Engineer: The target is the ECs1072 family phage-associated protein from Enterobacter roggenkampii.

Target sequence: MSVITEEYFQVLLDKSSKYHDVAAYGQVIQPDHSKLLNRTSLLFALDCFLEIHRQTHATLWSSLSGKDALIHALVQKYKWPLSEITSLSLKDSILLLQEELNLNSLPPQVVQVIQSYGANKKQQFPDLKDEEWDPDLYLTIPKQQNW

Starting minibinder: SERLERQAERLRRRLGEALARRGYDRIAFEVEPAEGGGIEITVPFPGFLPNASQVRFVRAADESDEEIIRRVMRRIDRALERLEERRRERRRRQ

Co-folded model of the target and the binder:
């Protein structure tokens, strides 16, 4: 299953819709629908960045699965002791990746998906909680594109 | 006005039903009274229309619900056809 797809974005949108109790489809209500799309695009950008990071840095012995890709990207960038990185909240981890999680920095395929759903809105839900993100989601998605 | 809001509510319901009959269960839309006495339909995802962030339709005063729904559905149909073309192109590259 490729992560950098509209199909994966829709899975994230459905999960975020359920988490925030905000309708993704049908009759939608603003500003909550824009907040939902903004949050989904953030998590999509993160998962796409981590997938690229895995493809670049995985070894025969370490696939950098799940959250290990996030930890490794932060270790590579900052060189902090591992325990300092593993203790970070999701919010702080994303802050430390501000330069990478940016429409100007992401691959065109990722940007295209984000923009097709309403990119560039700045309306956000007020908090980002660790439980909003499933770092292993990409492992559970069926391979419907194999055909 | 209250009259326009009731008309918007009816159009909202009928558009939702039209989308359901075609199996378009992943289309978001808004329907609101517009300034100047019309009713505005907004479809807020540009993925069906690659050069637009939103698609807006204003129902004219003499336009029926069926007429504006046909206009909206034609635009959605075109956007979905383009989306299917892009999916076929991605599959050929694999």
């Amino acid at each position: 299953m490729s992560v950098i797809t509209e199909e994966y974005f829709q899975v994230l949108l459905d999960k975020s819709s359920k988490y925030h109790d905000v309708a993704a489809y049908g009759q939608v209500i603003q500003p909550d629908h824009s907040k939902l799309l903004n949050r989904t695009s953030l998590l999509f950008a993160l998962d796409c960045f981590l997938e690229i990071h895995r493809q670049t840095h995985a070894t025969l012995w370490s696939s950098l699965s799940g959250k290990d890709a996030l930890i490794h990207a932060l270790v590579q960038k900052y060189k902090w002791p591992l325990s300092e990185i593993t203790s970070l909240s999701l919010k702080d981890s994303i802050l430390l990746l501000q330069e990478e999680l940016n429409l100007n920095s992401l691959p065109p395929q990722v940007v295209q998906v984000i923009q097709s759903y309403g990119a560039n809105k700045k309306q956000q839900f007020p908090d980002l909680k660790d439980e909003e993100w499933d770092p292993d989601l990409y492992l559970t998605i069926p391979k419907q594109q194999n055909w | 006005s209250e009259r326009l809001e009731r008309q918007a509510e009816r159009l909202r319901r009928r558009l939702g039903e039209a989308l359901a009959r075609r199996g378009y269960d992943r289309i978001a839309f808004e329907v609101e009274p517009a300034e100047g006495g019309g009713i505005e339909i907004t479809v807020p995802f540009p993925g069906f229309l690659p050069n637009a962030s939103q698609v807006r339709f204003v129902r004219a005063a003499d336009e029926s619900d069926e007429e504006i729904i046909r206009r909206v559905m034609r635009r959605i149909d075109r956007a979905l056809e383009r989306l299917e073309e892009r999916r076929r192109e991605r599959r050929r590259r694999q």

Analyst: All structures and binding effects here come from computational prediction, not laboratory measurement.

Engineer: Binder R91, in the second helix, has no lasting contact with the target. If R91K were made, would binding suffer?

Analyst: No, it is predicted to hold steady. Lysine keeps the positive charge and likewise stays out of the interface. The starting design remains the incumbent.

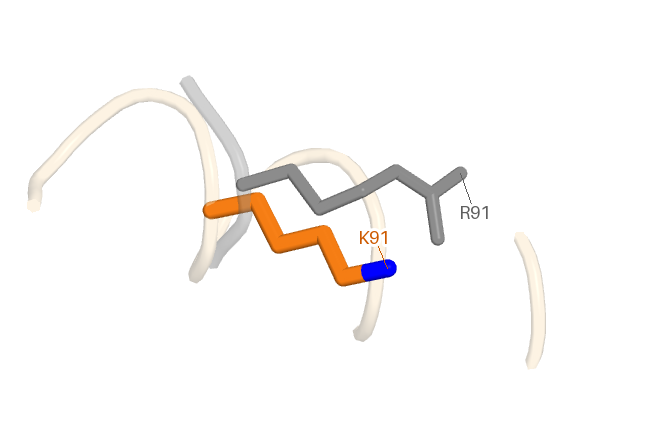
R91K, with the old binder overlaid on the new pose and no target residue near enough to draw; close-ups show old side chains in gray, new ones in orange and target residues in blue. Throughout, dashed lines are the polar contacts of just the one model drawn; a bond that most other predictions lack is treated as absent in the text.

Engineer: Binder I27, in a loop, hydrogen-bonds backbone to backbone with target G26. I27Y: keep or toss?

Analyst: Toss; predicted binding worsens, and the variant has no reliable placement on the target. The original bond uses only the main chain, but a bulky aromatic ring may disturb the loop that presents it.

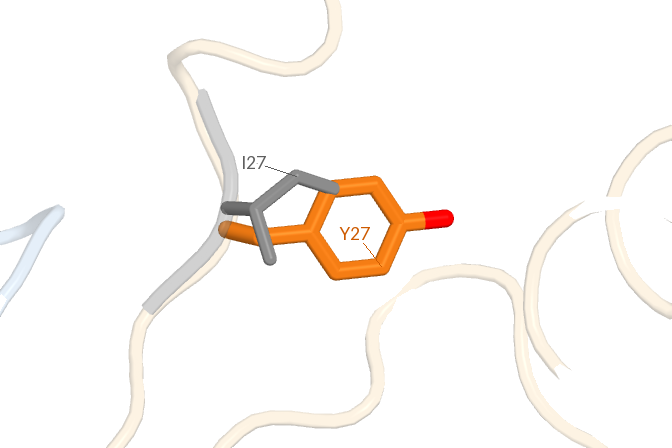
I27Y, with no target residue close enough to show.

Engineer: Next is R12T+D25E+E30Q+R87K. In the binder, first-helix R12 rests against target Q27, and loop residue D25 grazes target Y25. First-strand E30 contacts target V28 and hydrogen-bonds to target Q30, while second-helix R87 forms a salt bridge with target E7. Does this variant bind more tightly than the incumbent?

Analyst: No, about as tightly in the prediction, so it is not adopted. T12 still meets target Q27, and E25 brushes target Y25 and G26. The binder's new Q30 keeps only the V28 contact, and K87 loses the salt bridge. The pose shifts, and binder P46 leaves target Y117. The lost contacts may be dispensable, or the substitutions may offset one another.

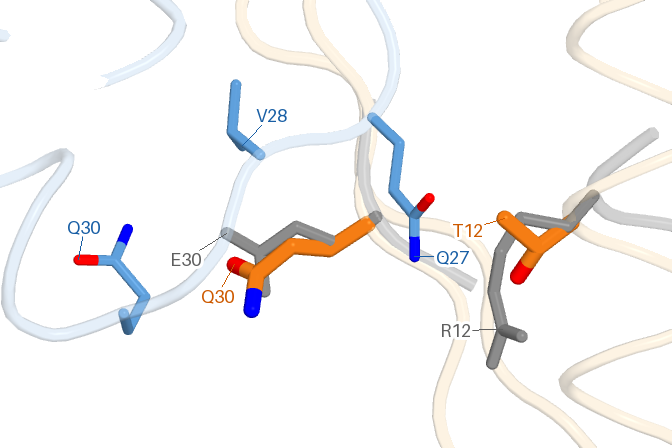
E30Q and R12T with target Q27, V28 and Q30.

Engineer: Binder F29, in the first strand, makes backbone hydrogen bonds with target G26 and V28 and lies against target G26 and Q27. Tell me whether F29S affects binding.

Analyst: It seems to: predicted binding weakens, and the docking becomes uncertain. Serine could make the same backbone bonds, so the likely loss is the large nonpolar ring, which may hold the strand against the target's loop.

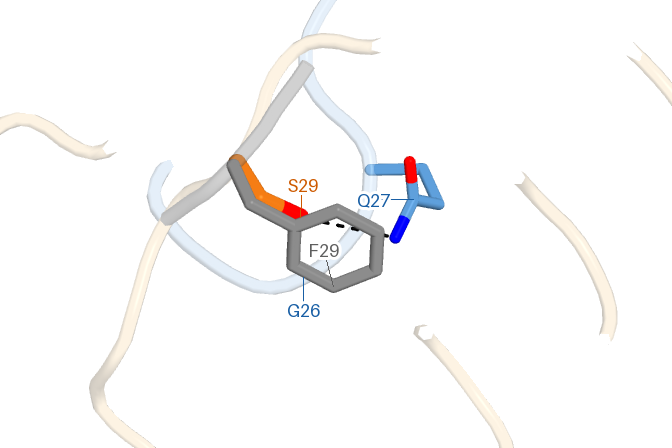
F29S with target G26 and Q27.

Engineer: Binder R86, in the second helix, makes no persistent target contact. Judge the R86Q variant: does binding drop?

Analyst: No, it is expected to stay level. Glutamine makes no lasting contact either, so the charge seems unnecessary in this design. The incumbent stays.

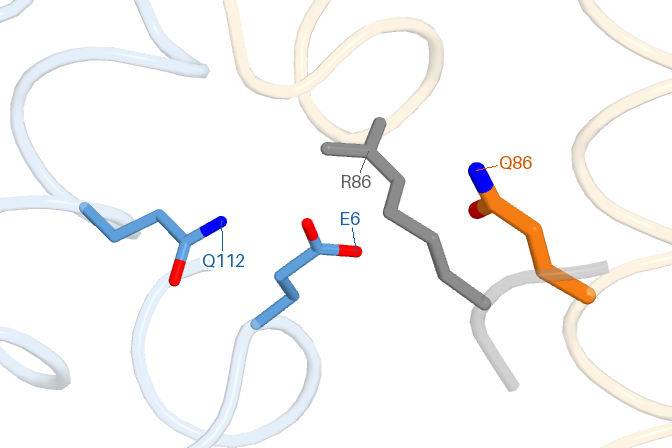
R86Q with target E6 and Q112.

Engineer: Back to binder I27 and its backbone bond to target G26. Would binding suffer with I27V?

Analyst: No, the prediction is about the same, and the incumbent is unchanged. V27 preserves that bond, and binder R86 gains a salt bridge to target E6 without evident benefit. Valine branches near the backbone as isoleucine does, which may explain why it is tolerated where tyrosine is not.

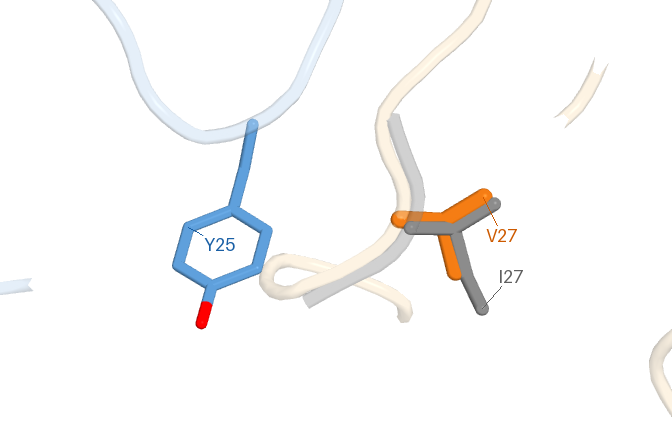
I27V with target Y25.

Engineer: On the binder's first strand, A28 touches target V28, and F29 sits along target G26 to V28. Second-strand P44 just reaches target H33, and loop residue G47 has a backbone bond with target S116. A28T+F29L+P44L+G47N: keep or toss?

Analyst: Toss; computed binding worsens, with no dependable arrangement of the complex. Losing the F29 ring is a plausible cause, given F29S, but the other substitutions could contribute.

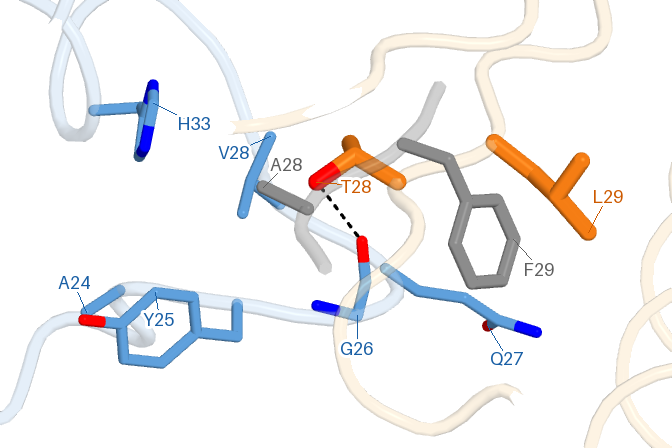
A28T and F29L with target A24 through V28 and H33.

Engineer: Now R12E+F29R+E30G+F45I. Binder R12, F29 and E30 line the target's stretch from G26 to Q30, and binder F45, in a loop, skims target S116. Is this variant a tighter binder than the incumbent?

Analyst: No, it is predicted to bind less tightly, and its position on the target is unresolved. Arginine puts a charge where the ring was, and glycine may loosen the strand, but neither can be singled out.

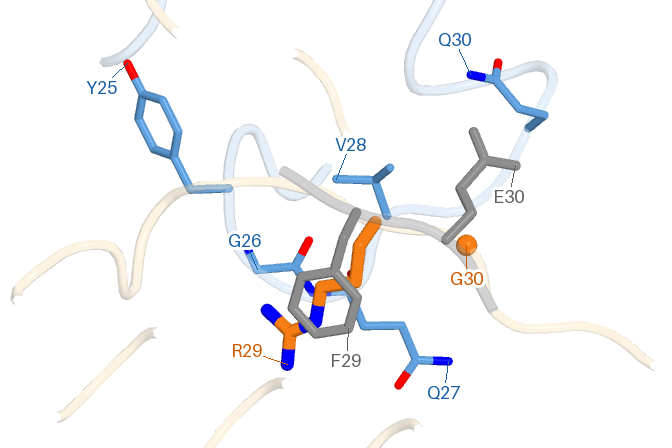
F29R and E30G, overlaid on the earlier design's pose, with target Y25 through V28 and Q30.

Engineer: Take binder F29 alone again, with its contacts to target G26, Q27 and V28. Tell me whether F29Q changes binding.

Analyst: It appears to: modelled binding weakens, again without a trustworthy pose. Glutamine is longer than serine and still does not replace phenylalanine, suggesting that this position needs a broad nonpolar surface. The starting design is still the incumbent.

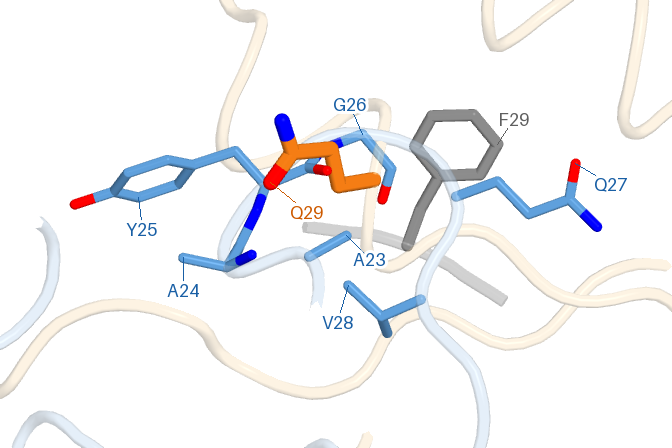
F29Q, overlaid on the earlier design's pose, with target A23 through V28.

Engineer: Binder P44, in the second strand, makes only glancing contact with target H33. Judge P44Y: does binding drop?

Analyst: No, predicted binding climbs sharply, and this variant becomes the incumbent. Y44 settles against target V28 and H33 and hydrogen-bonds to target Q30, although binder G47 loses its backbone bond to target S116. The ring probably covers surface that proline cannot reach, and tyrosine also suits a strand better. P44L came with other substitutions, so it cannot tell us whether a nonaromatic side chain would serve.

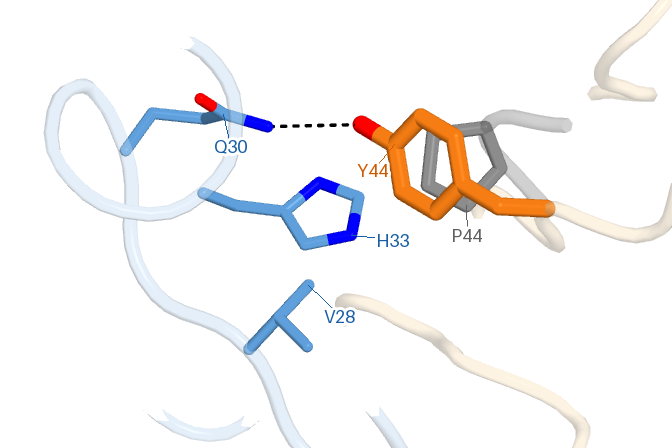
P44Y with target V28, Q30 and H33.

Engineer: Binder Q54, in the third strand, lightly touches target K121. If Q54E were added to the P44Y design, would binding suffer?

Analyst: No, it is predicted to improve, making this the incumbent. E54 forms a salt bridge with target K121, while binder E30 loses its hydrogen bond to target Q30. Glutamate is nearly the same shape as glutamine, so its attraction to the lysine is the likely reason.

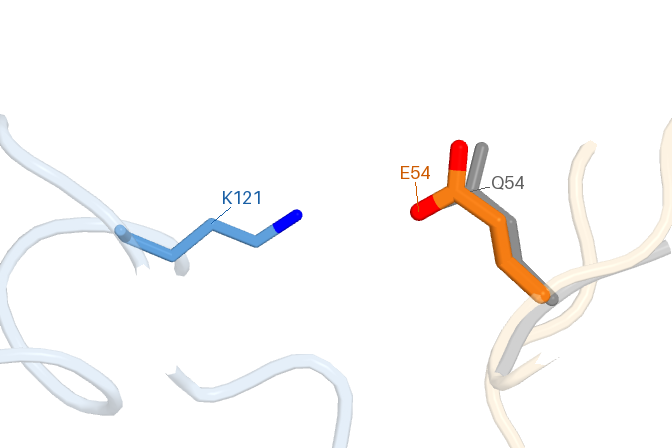
Q54E with target K121.

Engineer: Binder I27 has its backbone bond to target G26, and binder S53, in a loop, leans on target Y117. Binder S64, in a loop, and L80, in the second helix, have no regular target contact. I27V+S53N+S64P+L80S: keep or toss?

Analyst: Keep; computed binding improves, and all four substitutions join the incumbent. N53 hydrogen-bonds to the backbone of target Y117 and nestles against Y117 and G118. V27 retains its bond, and P64 and S80 stay out of the interface. Binder E30 regains its bond to target Q30, but the salt bridge from binder E54 to target K121 disappears. Asparagine's longer reach is a plausible source of the gain, though no variant isolates it.

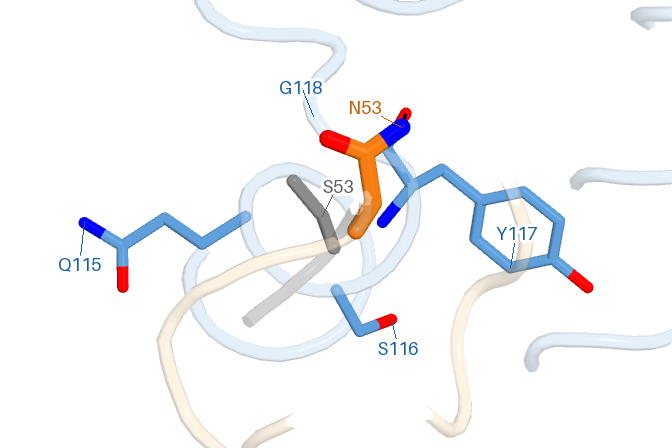
S53N with target Q115, S116, Y117 and G118.

Engineer: Binder D25, in a loop, only brushes target Y25. Does the D25P variant bind more tightly than the incumbent?

Analyst: No, less tightly according to the prediction, so D25 stays. P25 brushes the same tyrosine, and binder E30 loses its bond to target Q30. That bond also vanishes with Q54E, which helps, so it is a weak explanation. Proline may instead constrain the loop leading into the first strand.

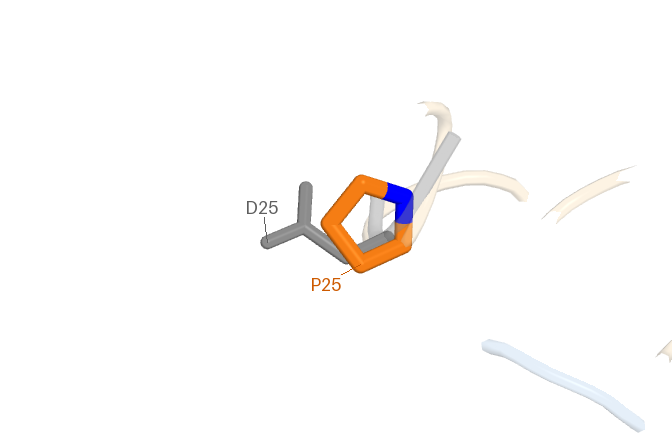
D25P, with no target residue close enough to show.

Engineer: In the incumbent, binder loop residue G47 has no stable target contact. Tell me whether G47S affects binding.

Analyst: It seems to: predicted binding weakens, and glycine is retained. S47 actually restores the backbone hydrogen bond to target S116, so the contacts do not explain the result. The loop may prefer a backbone shape that comes more easily to glycine.

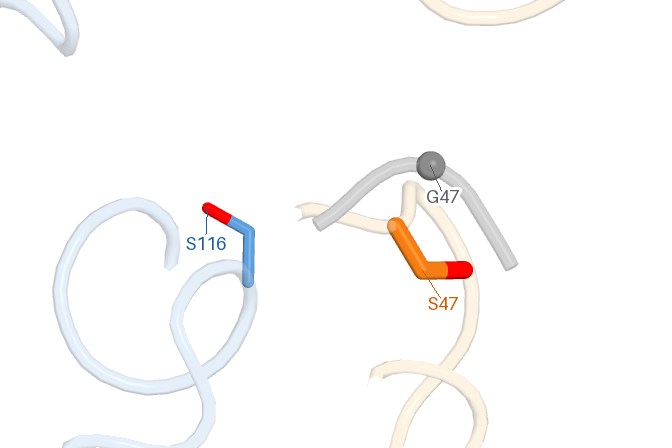
G47S with target S116.

Engineer: Binder R12, in the first helix, rests against target Q27. Judge the R12I variant: does binding drop?

Analyst: Yes, it is predicted to drop, so R12 stays. I12 still contacts target Q27, and binder G47 regains its backbone bond to target S116, so no lost contact accounts for this. A purely nonpolar side chain may suit this polar neighbor poorly. Arginine may not be essential, since threonine appears here in a variant that holds level.

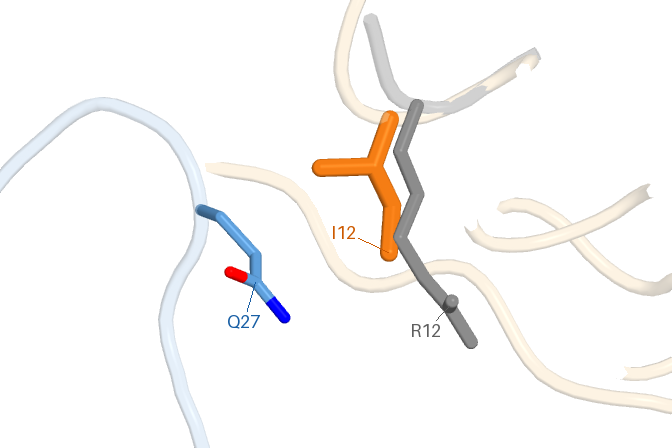
R12I with target Q27.

Engineer: Which design is best overall?

Analyst: The one carrying I27V+P44Y+S53N+Q54E+S64P+L80S. Its predicted binding is far better than the starting design's, and its interface is modelled with confidence.

Final sequence: SERLERQAERLRRRLGEALARRGYDRVAFEVEPAEGGGIEITVYFPGFLPNANEVRFVRAADEPDEEIIRRVMRRIDRASERLEERRRERRRRQ

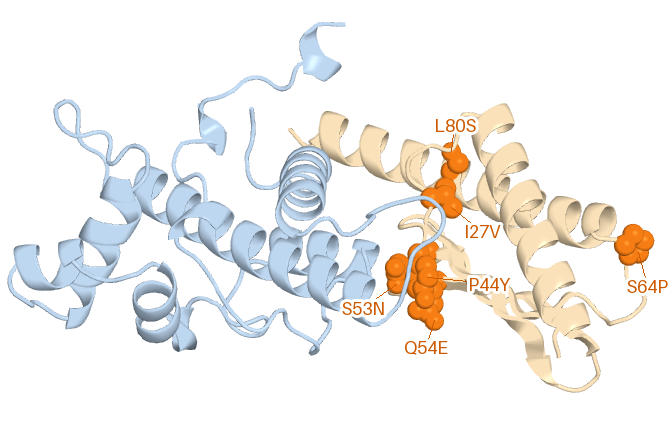
The whole final complex, with the target in pale blue, the binder in pale orange and side chains that differ from the start as orange spheres.

Engineer: What does this target want from a binder?

Analyst: The predictions favor a binder that pairs its backbone with target G26 and V28 through positions 27 and 29. That calls for a compact branched residue, isoleucine or valine, at 27 and phenylalanine at 29, with binder R12, A28 and E30 supporting the same target loop. The clearest gain comes from tyrosine at binder position 44, against target V28 and H33.

On the target's S116 to G118 patch, binder P46 and N53 supply the contacts, although asparagine's own contribution is unproven. Glutamate is favored at binder position 54, near target K121, even though its salt bridge does not persist. Binder R26 meets target Q10, D14 and Y25, and binder R86, R87 and R90 pair with target E6. Positive charge fits these acidic sites, but R26 and R90 are untested, and earlier variants tolerate changes at 86 and 87.

The predictions disfavor tyrosine at binder position 27, polar replacements for F29, proline at 25, serine at 47 and isoleucine at 12. They also give no reason to chase the backbone bond to target S116, which returns only in variants expected to bind more weakly.